Interviewer: The target is a DUF2794 domain-containing protein from Inquilinus limosus.

Target sequence: MSQVLDLSQIRRGRGRVYFNRGELGQLLGLYFDRVAAGEWRDYAIDHSVGIAVFSVFRHSHDRPLYGIAKTVGAQGTEYSVYEGKHRLSRSRVLAEVLELFERKLTLVRD

Starting minibinder: MTEEEELIAEVFLEQMAKKVKKMGIDNEEDLEKFVSLVEDAVMNGFIKPTDIEEFFKEARKELKKMLQ

Structure prediction before any mutation:
Amino acid sequence: MSQVLDLSQIRRGRGRVYFNRGELGQLLGLYFDRVAAGEWRDYAIDHSVGIAVFSVFRHSHDRPLYGIAKTVGAQGTEYSVYEGKHRLSRSRVLAEVLELFERKLTLVRD
Amino acid sequence: MTEEEELIAEVFLEQMAKKVKKMGIDNEEDLEKFVSLVEDAVMNGFIKPTDIEEFFKEARKELKKMLQ
């Protein structure tokens, strides 16, 4: 009897990544700031094996403007910000990758 | 709603409440402007309470308590 399917389900179940309450607070807080500034409209959250992604959109039904990813692998948890396929920032601390948006927001004011 | 969806909705409301305080919103007219802005933005957000209308009805109710 093969055990491959059972092992895969166990690993996928334990490998599924979620944003916790604190992470959601940081992400949604940033989102509301950008909505109030008229820069972002929608968001989406995806939870998958090994990765969770918070995506933000400039216009409804468009491609995501940015994706903020939480990845969990053998070396632990890491956060990244993507624009399309380009990784703009990464860190083991969510607040550090989100600093990218503080610098960009300041630049736009000028 | 799943447990994940419930958590996201709860945090969403908490963050709205924090923004109401931070923005100095102290009357129903400004509160409605803020909530309507967020509601319009979320139409395609992937927290899809299967009843977006009901979620924002409850959100307005809870946020109005902050005004007294």

Designer: Every structure and binding effect here is predicted from computer models, not measured.

Interviewer: The first trial makes three swaps in the binder: Glu4Arg, Glu10Lys and Lys19Pro. Good idea or bad idea for binding?

Designer: Bad idea; predicted binding drops sharply, and no reliable complex emerges. In the starting binder's first helix, Glu4 hydrogen-bonds to target Tyr18, while Glu10 and Lys19 form salt bridges with target Arg21 and Asp33. Lysine could repel Arg21 and proline could disrupt the helix, but the effects can't be separated. The starting design remains the parent sequence, our best so far.

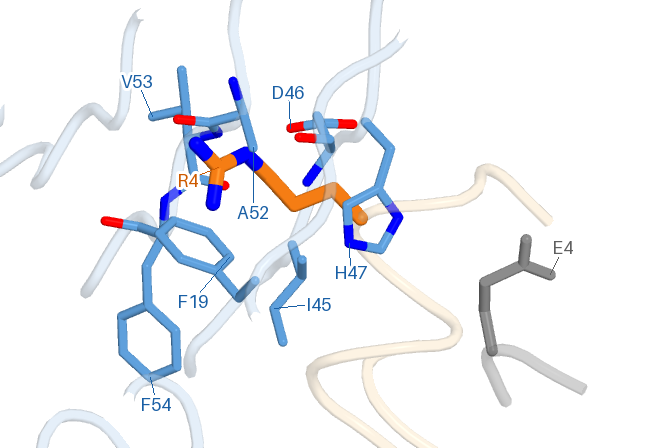
Glu4Arg near target Phe19, Ile45 and His47, with the variant overlaid on the earlier pose, the old side chain gray, the new one orange and target residues blue. These views use one predicted model apiece and draw its polar contacts as dashes; the discussion ignores those that don't recur across predictions.

Interviewer: Will Gln15Asn let the binder engage the target more strongly?

Designer: No, far less strongly, the prediction says, with no trustworthy placement. Gln15 reaches from the first helix to target Gly25, Leu28 and Phe32. Asparagine keeps the amide but is shorter and less suited to helices, and either could matter.

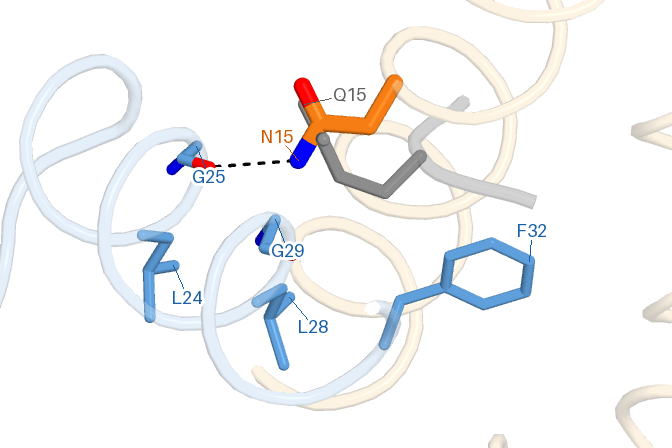
Gln15Asn beside target Gly25, Leu28 and Phe32.

Interviewer: What would you expect from Met43Tyr, Asn44Lys and Phe46Trp together?

Designer: Expect much weaker binding, again without a dependable pose. In this binder loop, Asn44 hydrogen-bonds to target Asp42, Met43 grazes that same residue, and Phe46 brushes target Tyr43 and Ile45. Larger side chains may crowd the target's strand, though no single swap can be blamed.

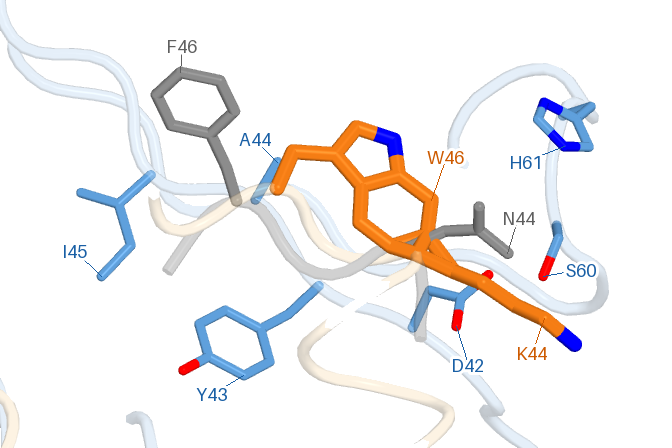
Asn44Lys and Phe46Trp near target Asp42, Tyr43 and Ile45.

Interviewer: Is Met16Leu a good idea?

Designer: Good idea; predicted affinity rises, so it enters the parent sequence. Both side chains lie against target Phe32 from the first helix, so the contacts don't explain the gain. Leucine is less flexible and may lose less freedom on settling against the ring.

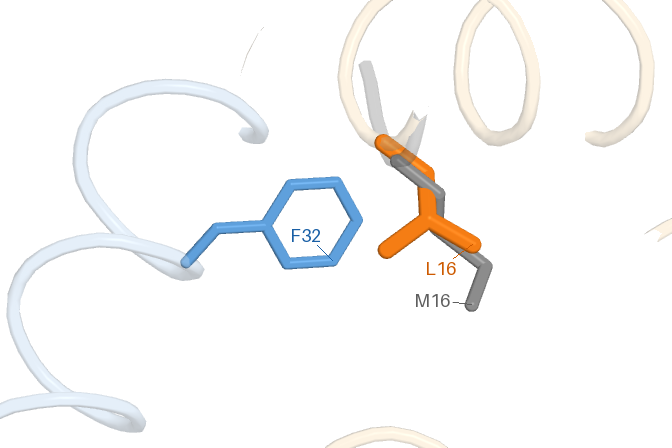
Met16Leu next to target Phe32.

Interviewer: Will Leu37Ser strengthen the interaction?

Designer: No, it is predicted to be much weaker. Leu37, in the binder's second helix, covers target Val35 and Ala36, whereas serine only skims Val35. It is probably too short to shield that nonpolar patch.

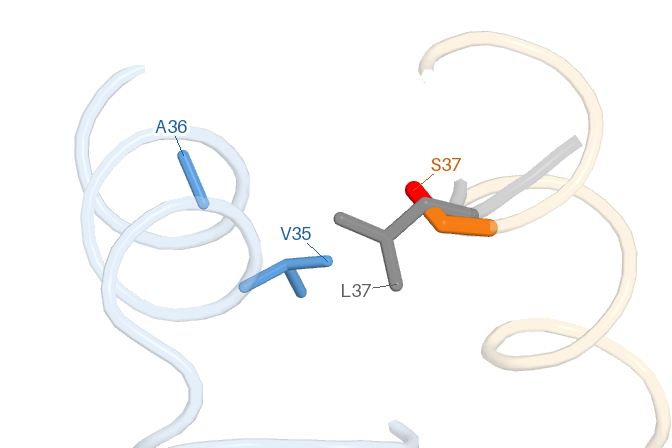
Leu37Ser opposite target Val35 and Ala36.

Interviewer: What would you expect with Phe34Met?

Designer: Expect far weaker binding. Phe34, also in the second helix, has only slight contact with target Ala36, and methionine keeps no consistent contact. However, binder Val38 also loses target Phe32, and binder Ala41 loses target Val35 and Arg41. I infer that the ring helps hold this helix in position.

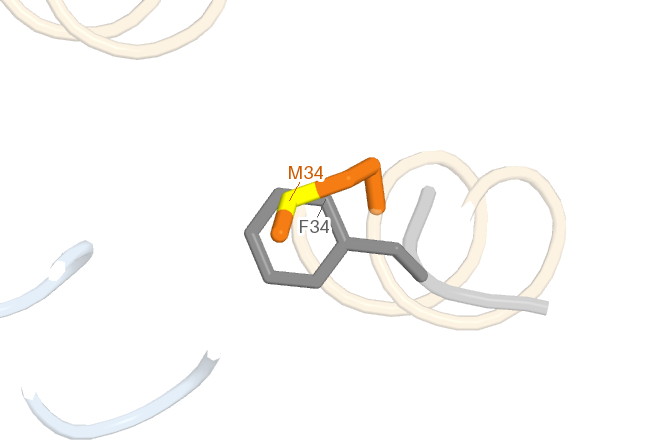
Phe34Met with the old binder overlaid on the new pose and no target residue near enough to draw.

Interviewer: Leu37Pro: good or bad for binding?

Designer: Bad; modelled binding drops. Proline gives up leucine's cover of target Val35 and Ala36, just grazing Val35, and may distort the helix. The binder's loop gains hydrogen bonds to target Ser60 and Asp42, but binder Gln15 loses target Leu28. The interface seems to shift without profiting.

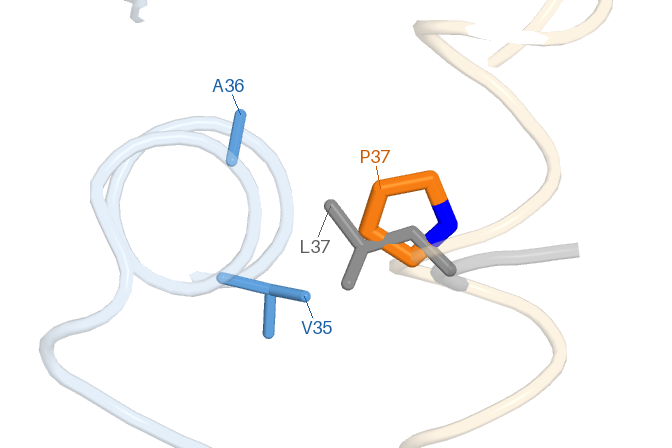
Leu37Pro facing target Val35 and Ala36.

Interviewer: Will Glu10Phe make the binder hold more tightly?

Designer: No, much less tightly in the prediction. Phenylalanine rests against target Arg21, but glutamate's salt bridge to it is gone, and binder Leu37 loses target Val35. A ring appears to be a poor substitute for the negative charge here.

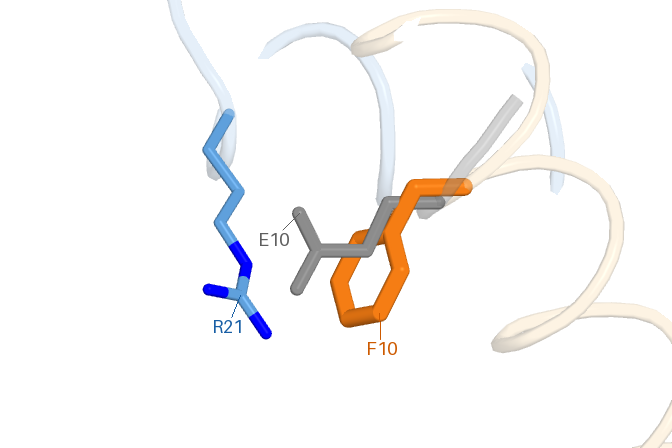
Glu10Phe alongside target Arg21.

Interviewer: What should we expect from Ala41Glu?

Designer: Weaker binding, likely. Glutamate keeps alanine's contacts from the second helix to target Val35 and Arg41, and even adds a salt bridge to that arginine, while binder Lys19 loses target Gly29. The contacts don't readily explain the drop. Perhaps the charge sits uncomfortably near target Asp42.

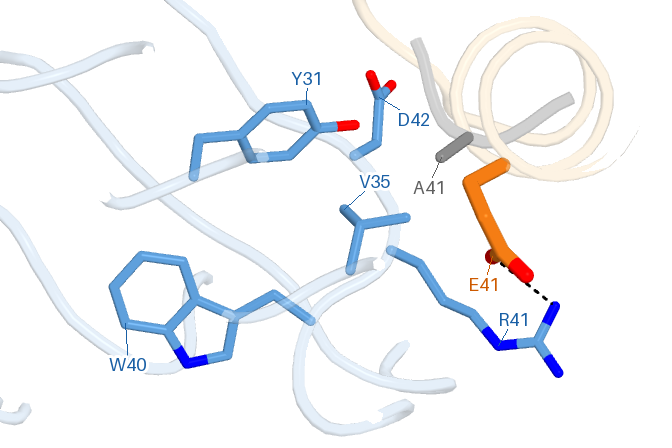
Ala41Glu among target Val35, Arg41 and Asp42.

Interviewer: Are Phe34Asn, Asn44Gly and Phe46Leu a good combination?

Designer: A bad one; predicted binding falls steeply. Leu46 sits more fully against target Tyr43 than phenylalanine does, but Asn34 loses the light touch on target Ala36, and Gly44 loses the hydrogen bond to target Asp42. Binder Ala41 also parts from target Arg41. Losing Phe34 is a plausible cause, given the methionine result, but it isn't isolated here.

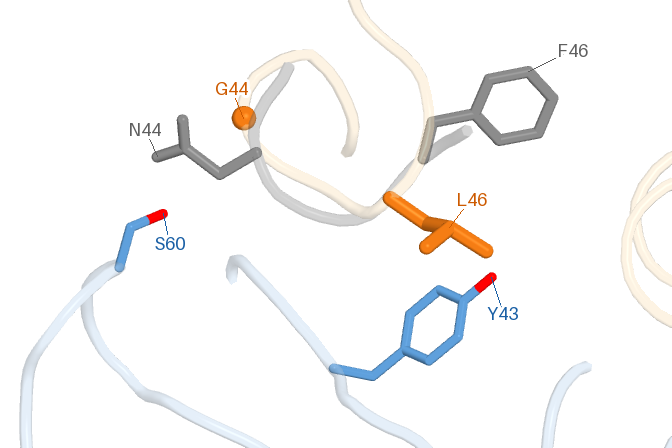
Asn44Gly and Phe46Leu near target Tyr43 and Ser60, with the old binder overlaid on the new pose.

Interviewer: Will Glu4Arg, Leu16Met and Ala41Asn together engage the target more strongly?

Designer: No, less strongly, as modelled. Arg4 keeps glutamate's contacts with target Tyr18 and His47 and adds a hydrogen bond to the backbone of target Phe19. Asn41 stays against target Val35 and Arg41, and its backbone hydrogen-bonds to target Tyr31. Met16 still meets target Phe32, though binder Lys19 loses that residue and Gly29. Undoing the helpful leucine may be responsible, but this trial alone can't say.

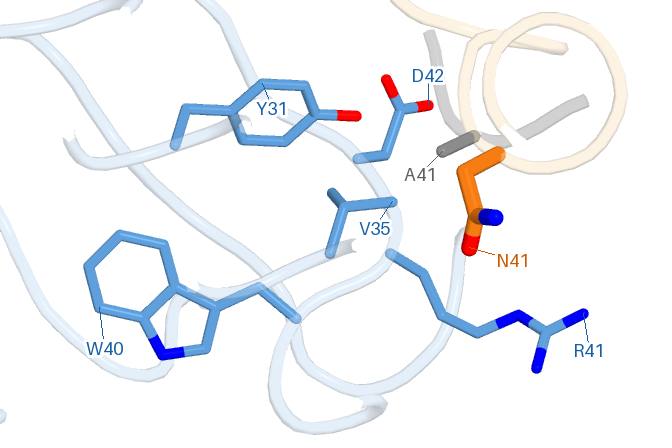
Ala41Asn near target Tyr31, Val35 and Arg41.

Interviewer: What would you expect if Glu4Phe were applied?

Designer: Expect weaker binding. Near the start of the first helix, the ring adds target Leu24 and Ile45 to glutamate's partners, Tyr18 and His47. But binder Ile8 loses Leu24, so the ring may be displacing a neighbor that already fits well.

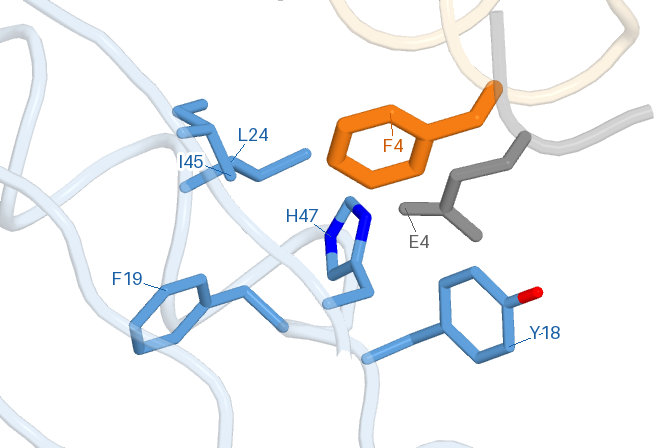
Glu4Phe among target Tyr18, Leu24, Ile45 and His47.

Interviewer: Val11Ile: good idea or bad?

Designer: Bad idea; computed affinity drops a long way. Both residues touch target Arg21, Leu24 and Leu28, but binder Leu7 now loses Arg21 and Leu24, and binder Ile8 loses Leu24. The extra carbon probably props the first helix away from a closely fitting surface.

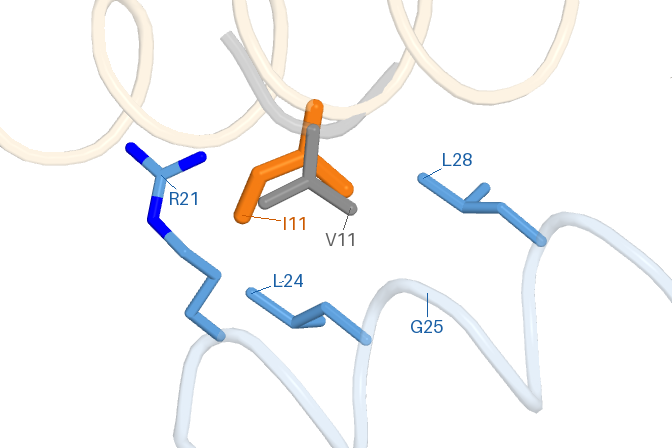
Val11Ile against target Arg21, Leu24 and Leu28.

Interviewer: Will Phe12Trp give a stronger grip?

Designer: No, a far weaker one is predicted. Tryptophan keeps phenylalanine's contacts with target Leu28, Phe32 and Tyr43, reaches target Tyr31 and hydrogen-bonds to Tyr43. Yet binder Leu37 loses target Val35, and binder Ala41 loses target Arg41. Extra bulk on the first helix may push the second out of place.

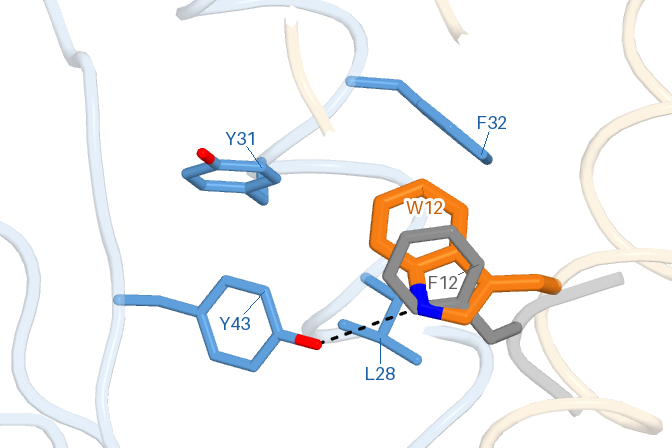
Phe12Trp surrounded by target Leu28, Tyr31, Phe32 and Tyr43.

Interviewer: What would you expect from Ala41Asn alone?

Designer: Expect stronger binding, and it joins the parent sequence. Asparagine keeps alanine's contact with target Arg41 but loses Val35, while binder Phe34 settles against target Ala36. Binder Glu4 and Lys19 also lose contacts, so the explanation is unclear. A neutral amide may suit the target's neighboring Arg41 and Asp42 better than alanine or glutamate does.

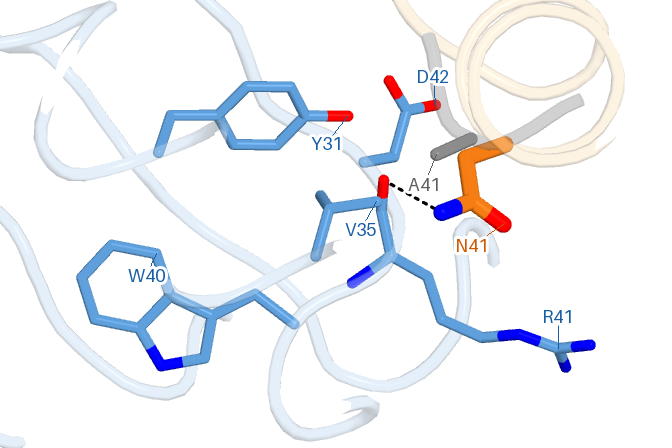
Ala41Asn beside target Val35, Arg41 and Asp42.

Interviewer: And is Glu4Arg alone good or bad?

Designer: Neither, really. Predicted binding holds steady, so Glu4 stays. Arginine retains target Tyr18, adds His47 and hydrogen-bonds to the Phe19 backbone, to no clear benefit. This position seems to accept either charge, which points further to Leu16Met as the liability when those swaps are combined with Ala41Asn.

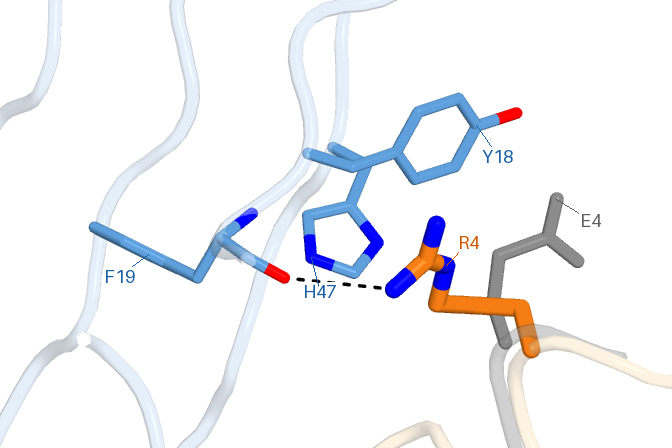
Glu4Arg next to target Tyr18, Phe19 and His47.

Interviewer: Will Lys19Gln, Leu37Lys and Met43His let the binder engage more strongly?

Designer: Yes, more strongly by prediction, and all three enter the parent sequence. Gln19 stays against target Phe32 but gives up lysine's salt bridge to Asp33. Lys37 trades leucine's nonpolar contact with target Val35 for a hydrogen bond to its backbone. Where Met43 has no lasting contact, His43 hydrogen-bonds to target Ser60 and, through its backbone, to target Asp42. Binder Asn41 and Asn44 also gain hydrogen bonds with Ser60. That network may anchor the loop, but the credit belongs to the group.

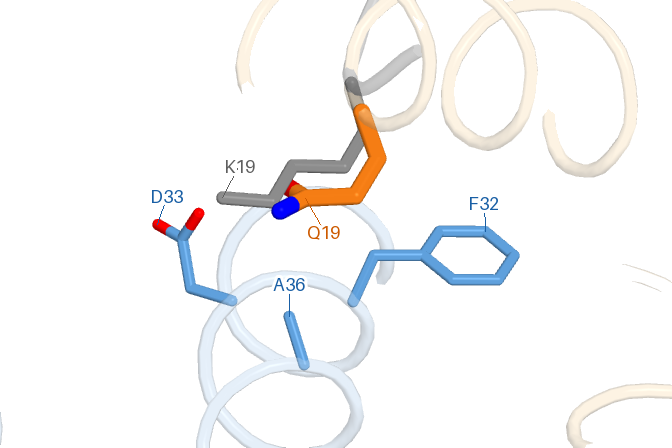
Lys19Gln near target Phe32, Asp33 and Ala36.

Interviewer: Which design is best overall?

Designer: That one, carrying Met16Leu, Lys19Gln, Leu37Lys, Ala41Asn and Met43His. It is predicted to bind far better than the start, with a confidently modelled interface.

Final minibinder: MTEEEELIAEVFLEQLAKQVKKMGIDNEEDLEKFVSKVEDNVHNGFIKPTDIEEFFKEARKELKKMLQ

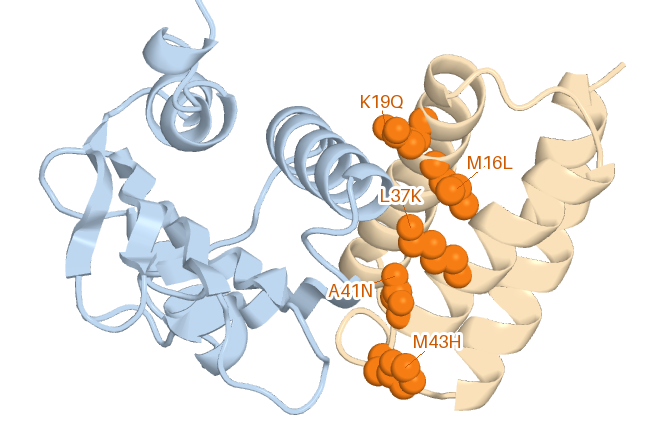
The final complex, with the target pale blue, the binder pale orange and side chains that differ from the start as orange spheres.

Interviewer: So what does this target want from a binder?

Designer: The predictions favor a closely fitted first helix. Binder Leu7, Ile8, Val11, Phe12 and Leu16 cover the nonpolar surface formed by target Leu24, Leu28 and Phe32, with Gln15 lying alongside. Size matters: valine is preferred at 11, phenylalanine at 12, glutamine at 15 and leucine at 16. Around that core, binder Glu10 and Glu14 pair with target Arg21, and binder Lys22 pairs with target Asp33.

In the second helix, the models favor Phe34, a long side chain at 37 that reaches target Val35, and neutral Asn41. In the loop, the best design uses polar His43 and Asn44 to hydrogen-bond with target Asp42 and Ser60.

They argue against enlarging binder positions 11 and 12, placing phenylalanine at 4 or 10, serine or proline at 37, and glutamate at 41. Above all, they favor preserving the fit of both helices over adding a contact that dislodges others.